The target is a Rieske domain-containing protein from Pseudomonadota.

Target sequence: MTWKPIARVADVPSGTVKACRIENIPVALYNLDREFFATHDICTHAHACLSDGYLEDGKIECPLHQGLFDVRTGKALSGPVDVDLQTFAVRIEGDEVLVNVE

Starting antibody Fv, with its heavy chain (HC) and light chain (LC) each numbered sequentially: VH: QVQLQQSGPRLVRPSQTLSLTCAISGDSITTGFDAWSWIRQSPSRGLEWLGRTFYQFIWDDDYAVSVKSRITVNPDTSRNQFTLQLNSVTPEDTALYYCARTSVDRSEPPGAFDYWGQGTLVTVSS VL: QSALTQPASVSGSPGQSITISCTGTSSDGVDIDYVSWYQQHPDKAPKVLLYEATKRPSGVSSRFSGSKSGNTASLTISGLQAEDQADYHCSSILSGVYTVFGGGTKLTVL

In silico complex, binder last:
């Protein structure tokens, strides 16, 4: 298991989500008031990127069917989604954001 | 550069299982960006999406309601291919079958079927 | 019936513009913002012309354009050419998950 850089801190303003990738793994990177979190970027219900959705109050809304997930835990919060997102550990080193893909 | 190459029998008898294979080159079936579908076409029903599989650390499947009780779409990661199994076929399953890809990679037309197999005409008949 | 309705056929003369509609039926959960359009010549697989209702992939002629209004997406072909004679299909997503296709439209170039 290794830590991999996926973005610079400055590229993800507070309150935003950024589409990232590690090789063939789509990753959504969230900045919640200077705390960073990462989940798989693909909705577990629809084949759509969560990074294209709406981020509010620590919840990400899928753009296709408005299902909600908790970005800190990956928990599915409302229908139609009922399968939790894969999450990734996040670490900040200097001005880079690193994730650990398991 | 992505290519989808189909194979499988062209004649299937009623009540048997229709099985088709789609081999992928230029892409990996386990990429998290792509989904792999089967679509069929007949004069009476036009294009009909049957189902898909895609990889998100586990394999997820979605199937059209009309065939959900009879269909399985199976990935084969070792051969970089996926298959259609449609059980208990009737003459109404006679159609031209396609495999096709969608991608959510931002360099691709997201949500559209951008690569298709060559098509396989399957006749269900005694 | 299909959740997406297209006219069965349209026709036009070379140089004219034609429009093909793709209308979502009410209560079906079709998202018109995610309509894709495909051109299909005889004995060939469909080829994507437009995605997300109005966007054109690289390599597709600007003679093909898309629009949307209410529950209807439209494909317009300007400067009609003989090679445009084909079947045209729309698709979208039902309930965020299922792909649905319209019934298809046969375009005849007169």
């Amino acid at each position: 298991m290794t830590w991999k850089p996926i973005a610079r801190v400055a590229d993800v303003p507070s309150g935003t989500v950024k589409a990232c990738r590690i090789e063939n793994i789509p990753v959504a990177l969230y900045n919640l008031d200077r705390e960073f979190f990462a989940t798989h970027d693909i909705c577990t219900h629809a084949h759509a990127c969560l990074s294209d959705g709406y981020l509010e109050d620590g919840k990400i809304e899928c753009p296709l069917h408005q299902g909600l997930f908790d970005v800190r835990t990956g928990k599915a919060l409302s229908g139609p989604v009922d399968v939790d997102l894969q999450t990734f550990a996040v670490r900040i080193e200097g001005d880079e954001v690193l994730v650990n893909v398991e | 550069q992505v290519q989808l190459q189909q194979s499988g029998p062209r004649l299937v008898r009623p009540s048997q299982t229709l099985s088709l294979t789609c081999a992928i080159s230029g892409d990996s079936i386990t990429t998290g960006f792509d989904a792999w579908s089967w679509i069929r076409q007949s004069p009476s029903r036009g294009l009909e999406w049957l189902g898909r599989t895609f990889y998100q650390f586990i394999w997820d499947d979605d199937y059209a309601v009309s065939v959900k009780s009879r269909i399985t779409v199976n990935p084969d990661t070792s051969r970089n291919q996926f298959t259609l199994q449609l059980n208990s076929v009737t003459p109404e399953d006679t159609a031209l079958y396609y495999c096709a890809r969608t991608s959510v990679d931002r360099s691709e037309p997201p949500g559209a079927f951008d690569y298709w197999g060559q098509g396989t005409l399957v006749t269900v008949s005694s | 019936q299909s959740a997406l309705t297209q006219p069965a056929s349209v026709s036009g003369s070379p140089g004219q513009s034609i429009t093909i509609s793709c209308t979502g039926t009410s209560s079906d959960g079709v998202d018109i913002d995610y309509v894709s359009w495909y051109q299909q010549h005889p004995d060939k697989a469909p080829k994507v012309l437009l995605y997300e209702a109005t966007k054109r992939p690289s390599g597709v002629s600007s003679r093909f354009s898309g629009s949307k209004s209410g529950n209807t997406a439209s494909l317009t072909i300007s400067g009609l050419q003989a090679e445009d004679q084909a079947d045209y299909h729309c698709s979208s997503i039902l309930s965020g998950v299922y792909t649905v296709f319209g019934g298809g439209t046969k375009l005849t170039v007169l």

All structures and binding changes here are computed predictions for each variant, not measurements.

Is complex formation with the target favoured or disfavoured by HC T102S + LC Y34M?

Prediction: Disfavoured. HC Thr102 grazes target His47 and LC Tyr34 rests against target Leu64, but neither replacement keeps a steady contact. LC Ser95 gains a backbone hydrogen bond to target His65, while HC Phe33 loses its own to His47. HC Gln56 also stops touching target His40, and LC Ile93 leaves Leu64. Either change could be responsible, and the starting design remains the incumbent, the best so far.

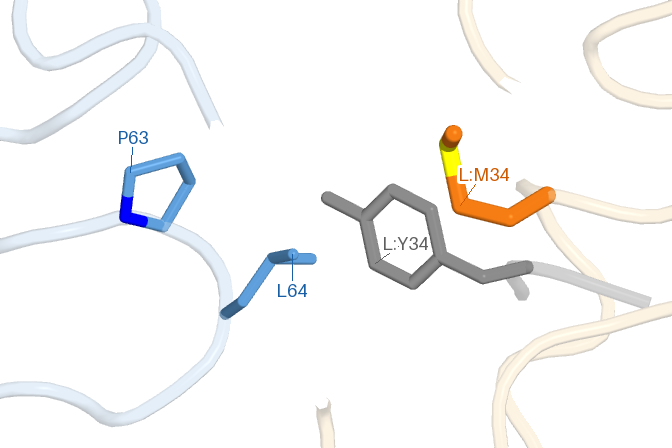
LC Y34M beside target Pro63 and Leu64, with the old side chain in gray, the new one in orange and target residues in blue. Here and below, any dashes link polar atoms that lie close in one sampled model; the text counts only contacts that most of the models share.

What happens to binding with HC F33W + D34N?

Prediction: It gets much weaker. HC Phe33 lies against target Arg21, Asn24, Ile25 and Pro26 and makes a backbone hydrogen bond to target His47, which HC Asp34 only brushes. The variant cannot be placed reliably on the target, so its contacts are unknown.

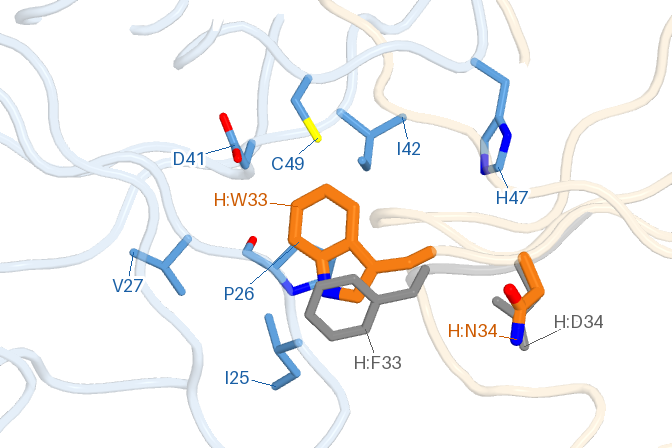
HC F33W + D34N laid onto the incumbent's pose, near target Ile25, Pro26 and His47.

Does HC D34N alone make the antibody bind more tightly than the incumbent?

Prediction: No, far less tightly, and no dependable complex emerges. The faint contact between HC Asp34 and target His47 does not explain this, though the aspartate may help shape the first HC loop. Since D34N is so damaging alone, the previous loss cannot be pinned on tryptophan.

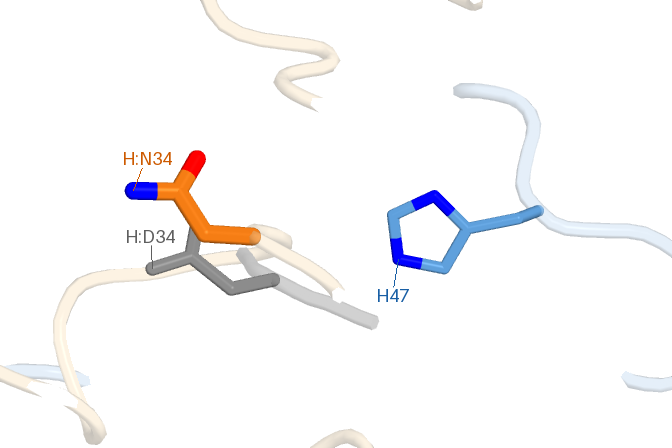
HC D34N beside target His47.

After HC F33E, does binding to the target go down?

Prediction: Yes, sharply, leaving the binding arrangement uncertain. Glutamate might seem a partner for target Arg21, but HC Phe33 also covers the nonpolar target residues Ile25 and Pro26. A carboxylate, which is costly to take out of water, is probably a poor substitute for the ring there.

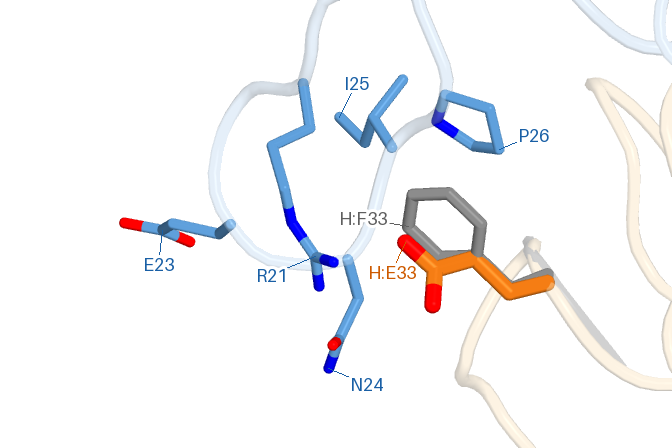
HC F33E laid onto the incumbent's pose, near target Arg21, Asn24, Ile25 and Pro26.

Does the HC D105Y + R106V variant still hold onto the target as well as the incumbent?

Prediction: No, far less well. HC Asp105 forms a salt bridge with target Arg21, while HC Arg106 forms one with target Asp52 and hydrogen-bonds to target Ser51. The variant has no trustworthy placement. Losing the complementary charges is a likely cause, although their shares cannot be separated.

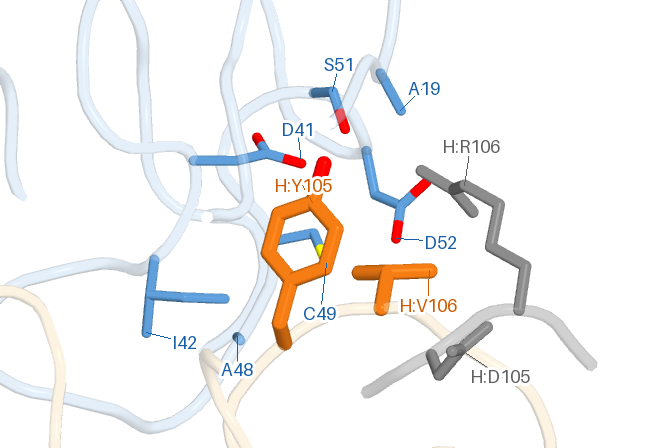
HC D105Y + R106V laid onto the incumbent's pose, near target Cys49, Ser51 and Asp52.

Does HC G32D favour or disfavour complex formation?

Prediction: It strongly disfavours it. HC Gly32 and target Asn24 are hydrogen-bonded backbone to backbone, whereas the aspartate variant finds no convincing fit. This close approach may leave little room for a side chain, or need a backbone shape that glycine adopts most easily.

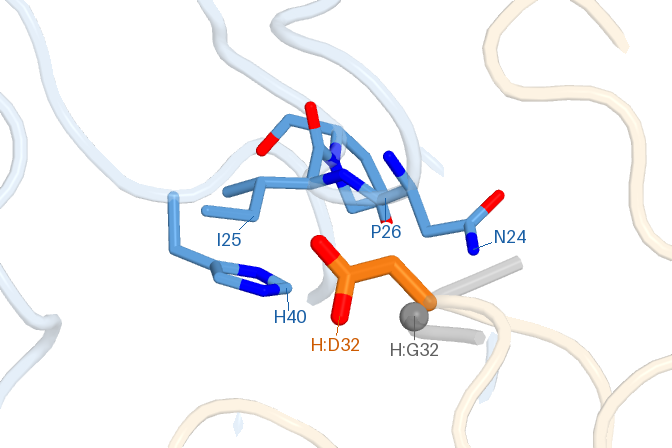
HC G32D laid onto the incumbent's pose, near target Asn24, Ile25, Pro26 and His40.

What happens to binding if we go with HC R52K + F54H?

Prediction: It weakens greatly. HC Arg52 skims target His45, Ala46 and His47, and HC Phe54 sits against that same His47. Lysine keeps the charge and histidine keeps a ring, yet the complex becomes uncertain. Arginine's broad charged group, phenylalanine's nonpolar face, or both may be needed.

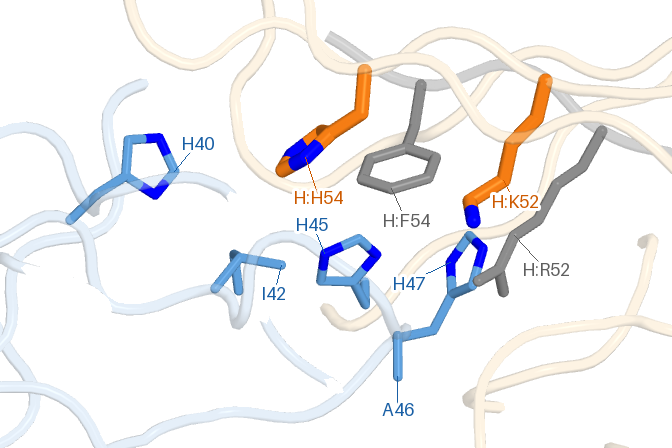
HC R52K + F54H near target His45, Ala46 and His47.

Does the HC F54Y + Q56V variant bind more tightly than the incumbent?

Prediction: Yes, more tightly, and it becomes the incumbent. HC Tyr54 keeps the ring contact with target His47. HC Val56 lies against target His40 and Ile42 as glutamine did, but gives up the hydrogen bonds to the backbone of target Ile42 and Cys43. The backbone bond to His47 shifts from HC Phe33 to HC Gly32, and LC Ile93 leaves target Leu64. A compact nonpolar side chain may suit the surface around Ile42, though neither change is tested alone.

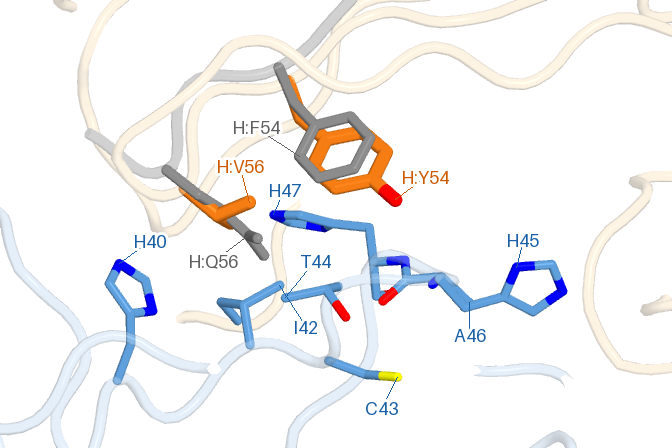
HC F54Y + Q56V near target His40, Ile42, Cys43 and His47.

Does binding go down after HC T31N?

Prediction: No, it goes up, and the change is carried forward. HC Thr31 simply touches target Asn24, while HC Asn31 touches it and adds a hydrogen bond. The longer reach of the amide plausibly explains the gain. Elsewhere, LC Ile93 returns to target Leu64 and HC Gly32 loses its backbone bond to target His47.

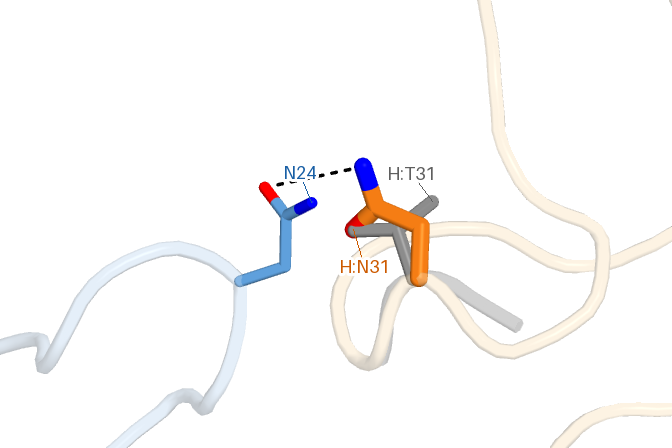
HC T31N beside target Asn24.

With HC G32Y + F33W, does the antibody hold on as well as before?

Prediction: No, much less well. In the incumbent, HC Gly32 bonds to the backbone of target Asn24, and HC Phe33 covers target Arg21 and Asn24 through Pro26. The variant's position is unresolved. Enlarging both neighbours may crowd this patch, and the result agrees with the earlier cost of replacing the glycine.

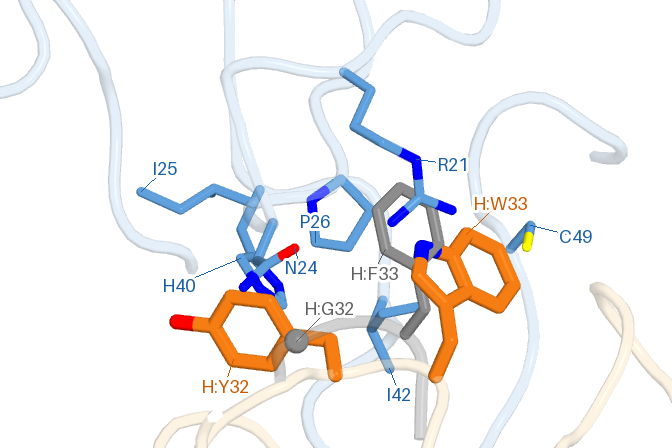
HC G32Y + F33W near target Arg21, Asn24, Ile25 and Pro26.

Is complex formation favoured or disfavoured by HC Y54I + LC G96F?

Prediction: Strongly disfavoured, with no reliable structure to inspect. HC Tyr54 presents a ring to target His47, and LC Gly96 lightly meets target Ala46, Leu64 and His65. Branched isoleucine may fit the histidine poorly, or phenylalanine may be too large for the glycine's space.

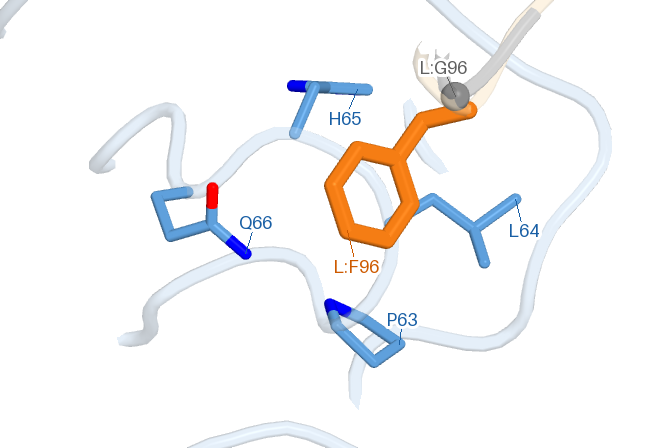
LC G96F laid onto the incumbent's pose, near target Pro63, Leu64, His65 and Gln66.

What does HC Y54F + P110R do to binding?

Prediction: It improves it, and both changes enter the incumbent. HC Pro110 has no stable target contact, but HC Arg110 forms a salt bridge with target Asp52, also the partner of HC Arg106. The restored HC Phe54 touches target Ile42 as well as His47. The added charge pairing and the broader ring contact could each contribute.

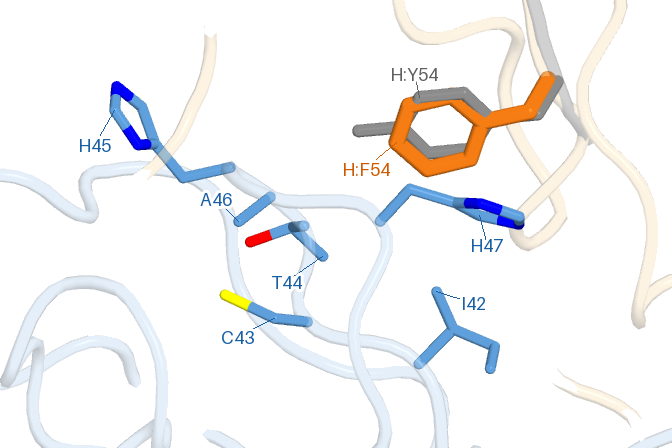
HC Y54F near target Ile42 and His47.

Does the HC F33P + F57S variant bind the target more tightly than the incumbent does?

Prediction: No, far less tightly. HC Pro33 keeps the contact with target Pro26 and the backbone bond to target His47, but lets go of target Arg21, Asn24 and Ile25. HC Asn31 and Gly32 also lose their hold on Asn24. HC Ser57 only grazes target Gln86, where phenylalanine rested. Removing both rings seems to strip away useful surface, and proline may also distort its loop.

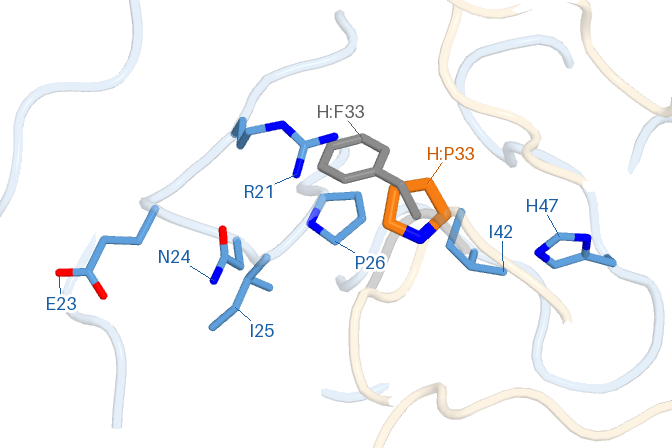
HC F33P near target Arg21, Asn24, Ile25, Pro26 and His47.

After HC D60Q + LC V97I, does binding drop?

Prediction: No, it stays about level, so neither change is kept. HC Asp60 brushes target Thr44 and His45, whereas HC Gln60 settles against Thr44. LC Val97 lightly touches target His45 and His65 in the incumbent, and LC Ile97 sits more firmly on His45. These closer contacts bring no clear net benefit.

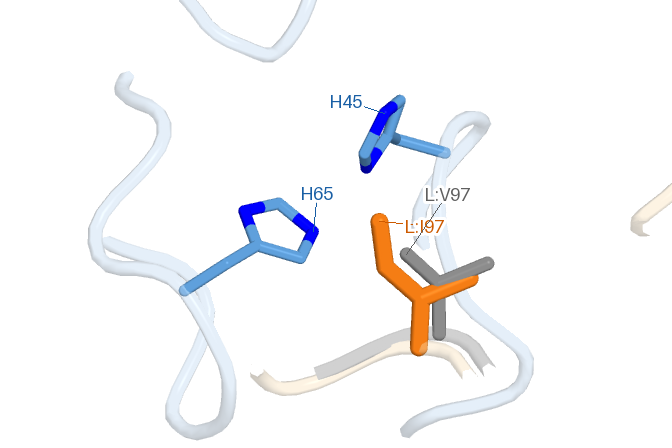
LC V97I beside target His45 and His65.

Does the HC D60I variant still hold onto the target as well as the incumbent?

Prediction: Yes, and even better, making it the new incumbent. HC Ile60 rests against target Thr44, replacing aspartate's glancing contacts with target Thr44 and His45. Glutamine also removed the charge and reached Thr44, without a gain, so isoleucine's nonpolar shape may be what helps. That comparison is imperfect because glutamine came with an LC change.

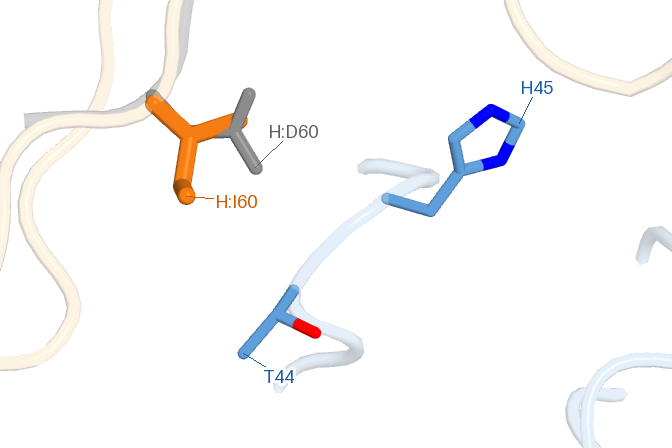
HC D60I beside target Thr44 and His45.

Is formation of the complex favoured or disfavoured by HC F33M?

Prediction: Disfavoured. HC Met33 retains target Pro26 and the backbone bond to target His47, but loses phenylalanine's contacts with target Arg21, Asn24 and Ile25. HC Gly32 gains a backbone bond to His47, while HC Asn31 loses its hydrogen bond to Asn24 and LC Ile93 leaves target Leu64. A flexible nonpolar chain apparently covers this patch less well than a flat ring.

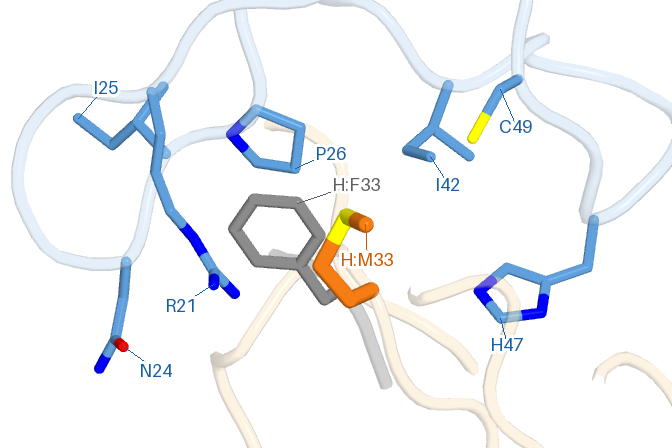
HC F33M near target Arg21, Asn24, Ile25, Pro26 and His47.

What happens to binding with HC F33Y + LC Y34W?

Prediction: It is roughly unchanged, and the incumbent stays. HC Tyr33 keeps the contacts with target Arg21, Asn24 and Pro26 and the backbone bond to target His47, though it no longer meets target Ile25. LC Trp34 lies against target Leu64 as tyrosine did. Together, these aromatic exchanges seem to preserve most of the fit.

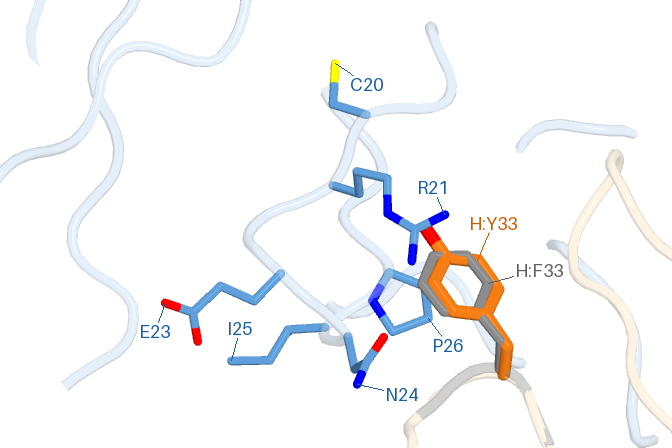
HC F33Y near target Arg21, Asn24, Ile25 and Pro26.

Which design ranks highest overall?

The variant carrying HC T31N + Q56V + D60I + P110R, with the LC unchanged. It is predicted to bind far better than the start, and its interface is modelled with confidence.

Final sequence: VH: QVQLQQSGPRLVRPSQTLSLTCAISGDSITNGFDAWSWIRQSPSRGLEWLGRTFYVFIWIDDYAVSVKSRITVNPDTSRNQFTLQLNSVTPEDTALYYCARTSVDRSEPRGAFDYWGQGTLVTVSS VL: QSALTQPASVSGSPGQSITISCTGTSSDGVDIDYVSWYQQHPDKAPKVLLYEATKRPSGVSSRFSGSKSGNTASLTISGLQAEDQADYHCSSILSGVYTVFGGGTKLTVL

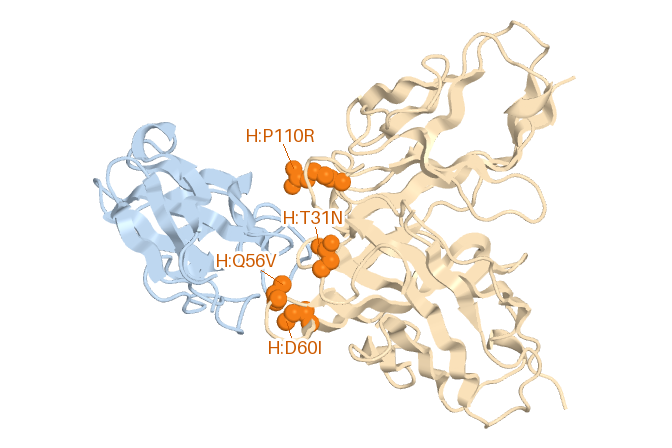
The whole final complex, with the target in pale blue, the antibody in pale orange and side chains that differ from the start as orange spheres.

What does this target want from a binder?

In the first HC loop, the predictions favour Asn31 and Gly32 hydrogen-bonding to target Asn24, with the flat ring of HC Phe33 across target Arg21 and Asn24 through Pro26. Tyrosine appears tolerable in that ring's place. In the second HC loop they favour nonpolar side chains: Phe54 against target Ile42 and His47, Val56 against target His40 and Ile42, Phe57 by target Gln86, and Ile60 on target Thr44. In the third they favour complementary charges, with HC Asp105 facing target Arg21 and HC Arg106 and Arg110 facing target Asp52. An aromatic residue at LC position 34 maintains contact with target Leu64.

The predictions argue against glutamate or methionine at HC position 33, aspartate in place of HC Gly32, and even the modest exchange of HC Asp34 for asparagine. On the less direct evidence of paired changes, they also discourage removing the charges at HC positions 105 and 106, replacing HC Arg52, giving up the six-membered rings at HC positions 54 and 57, or adding bulk at LC Gly96.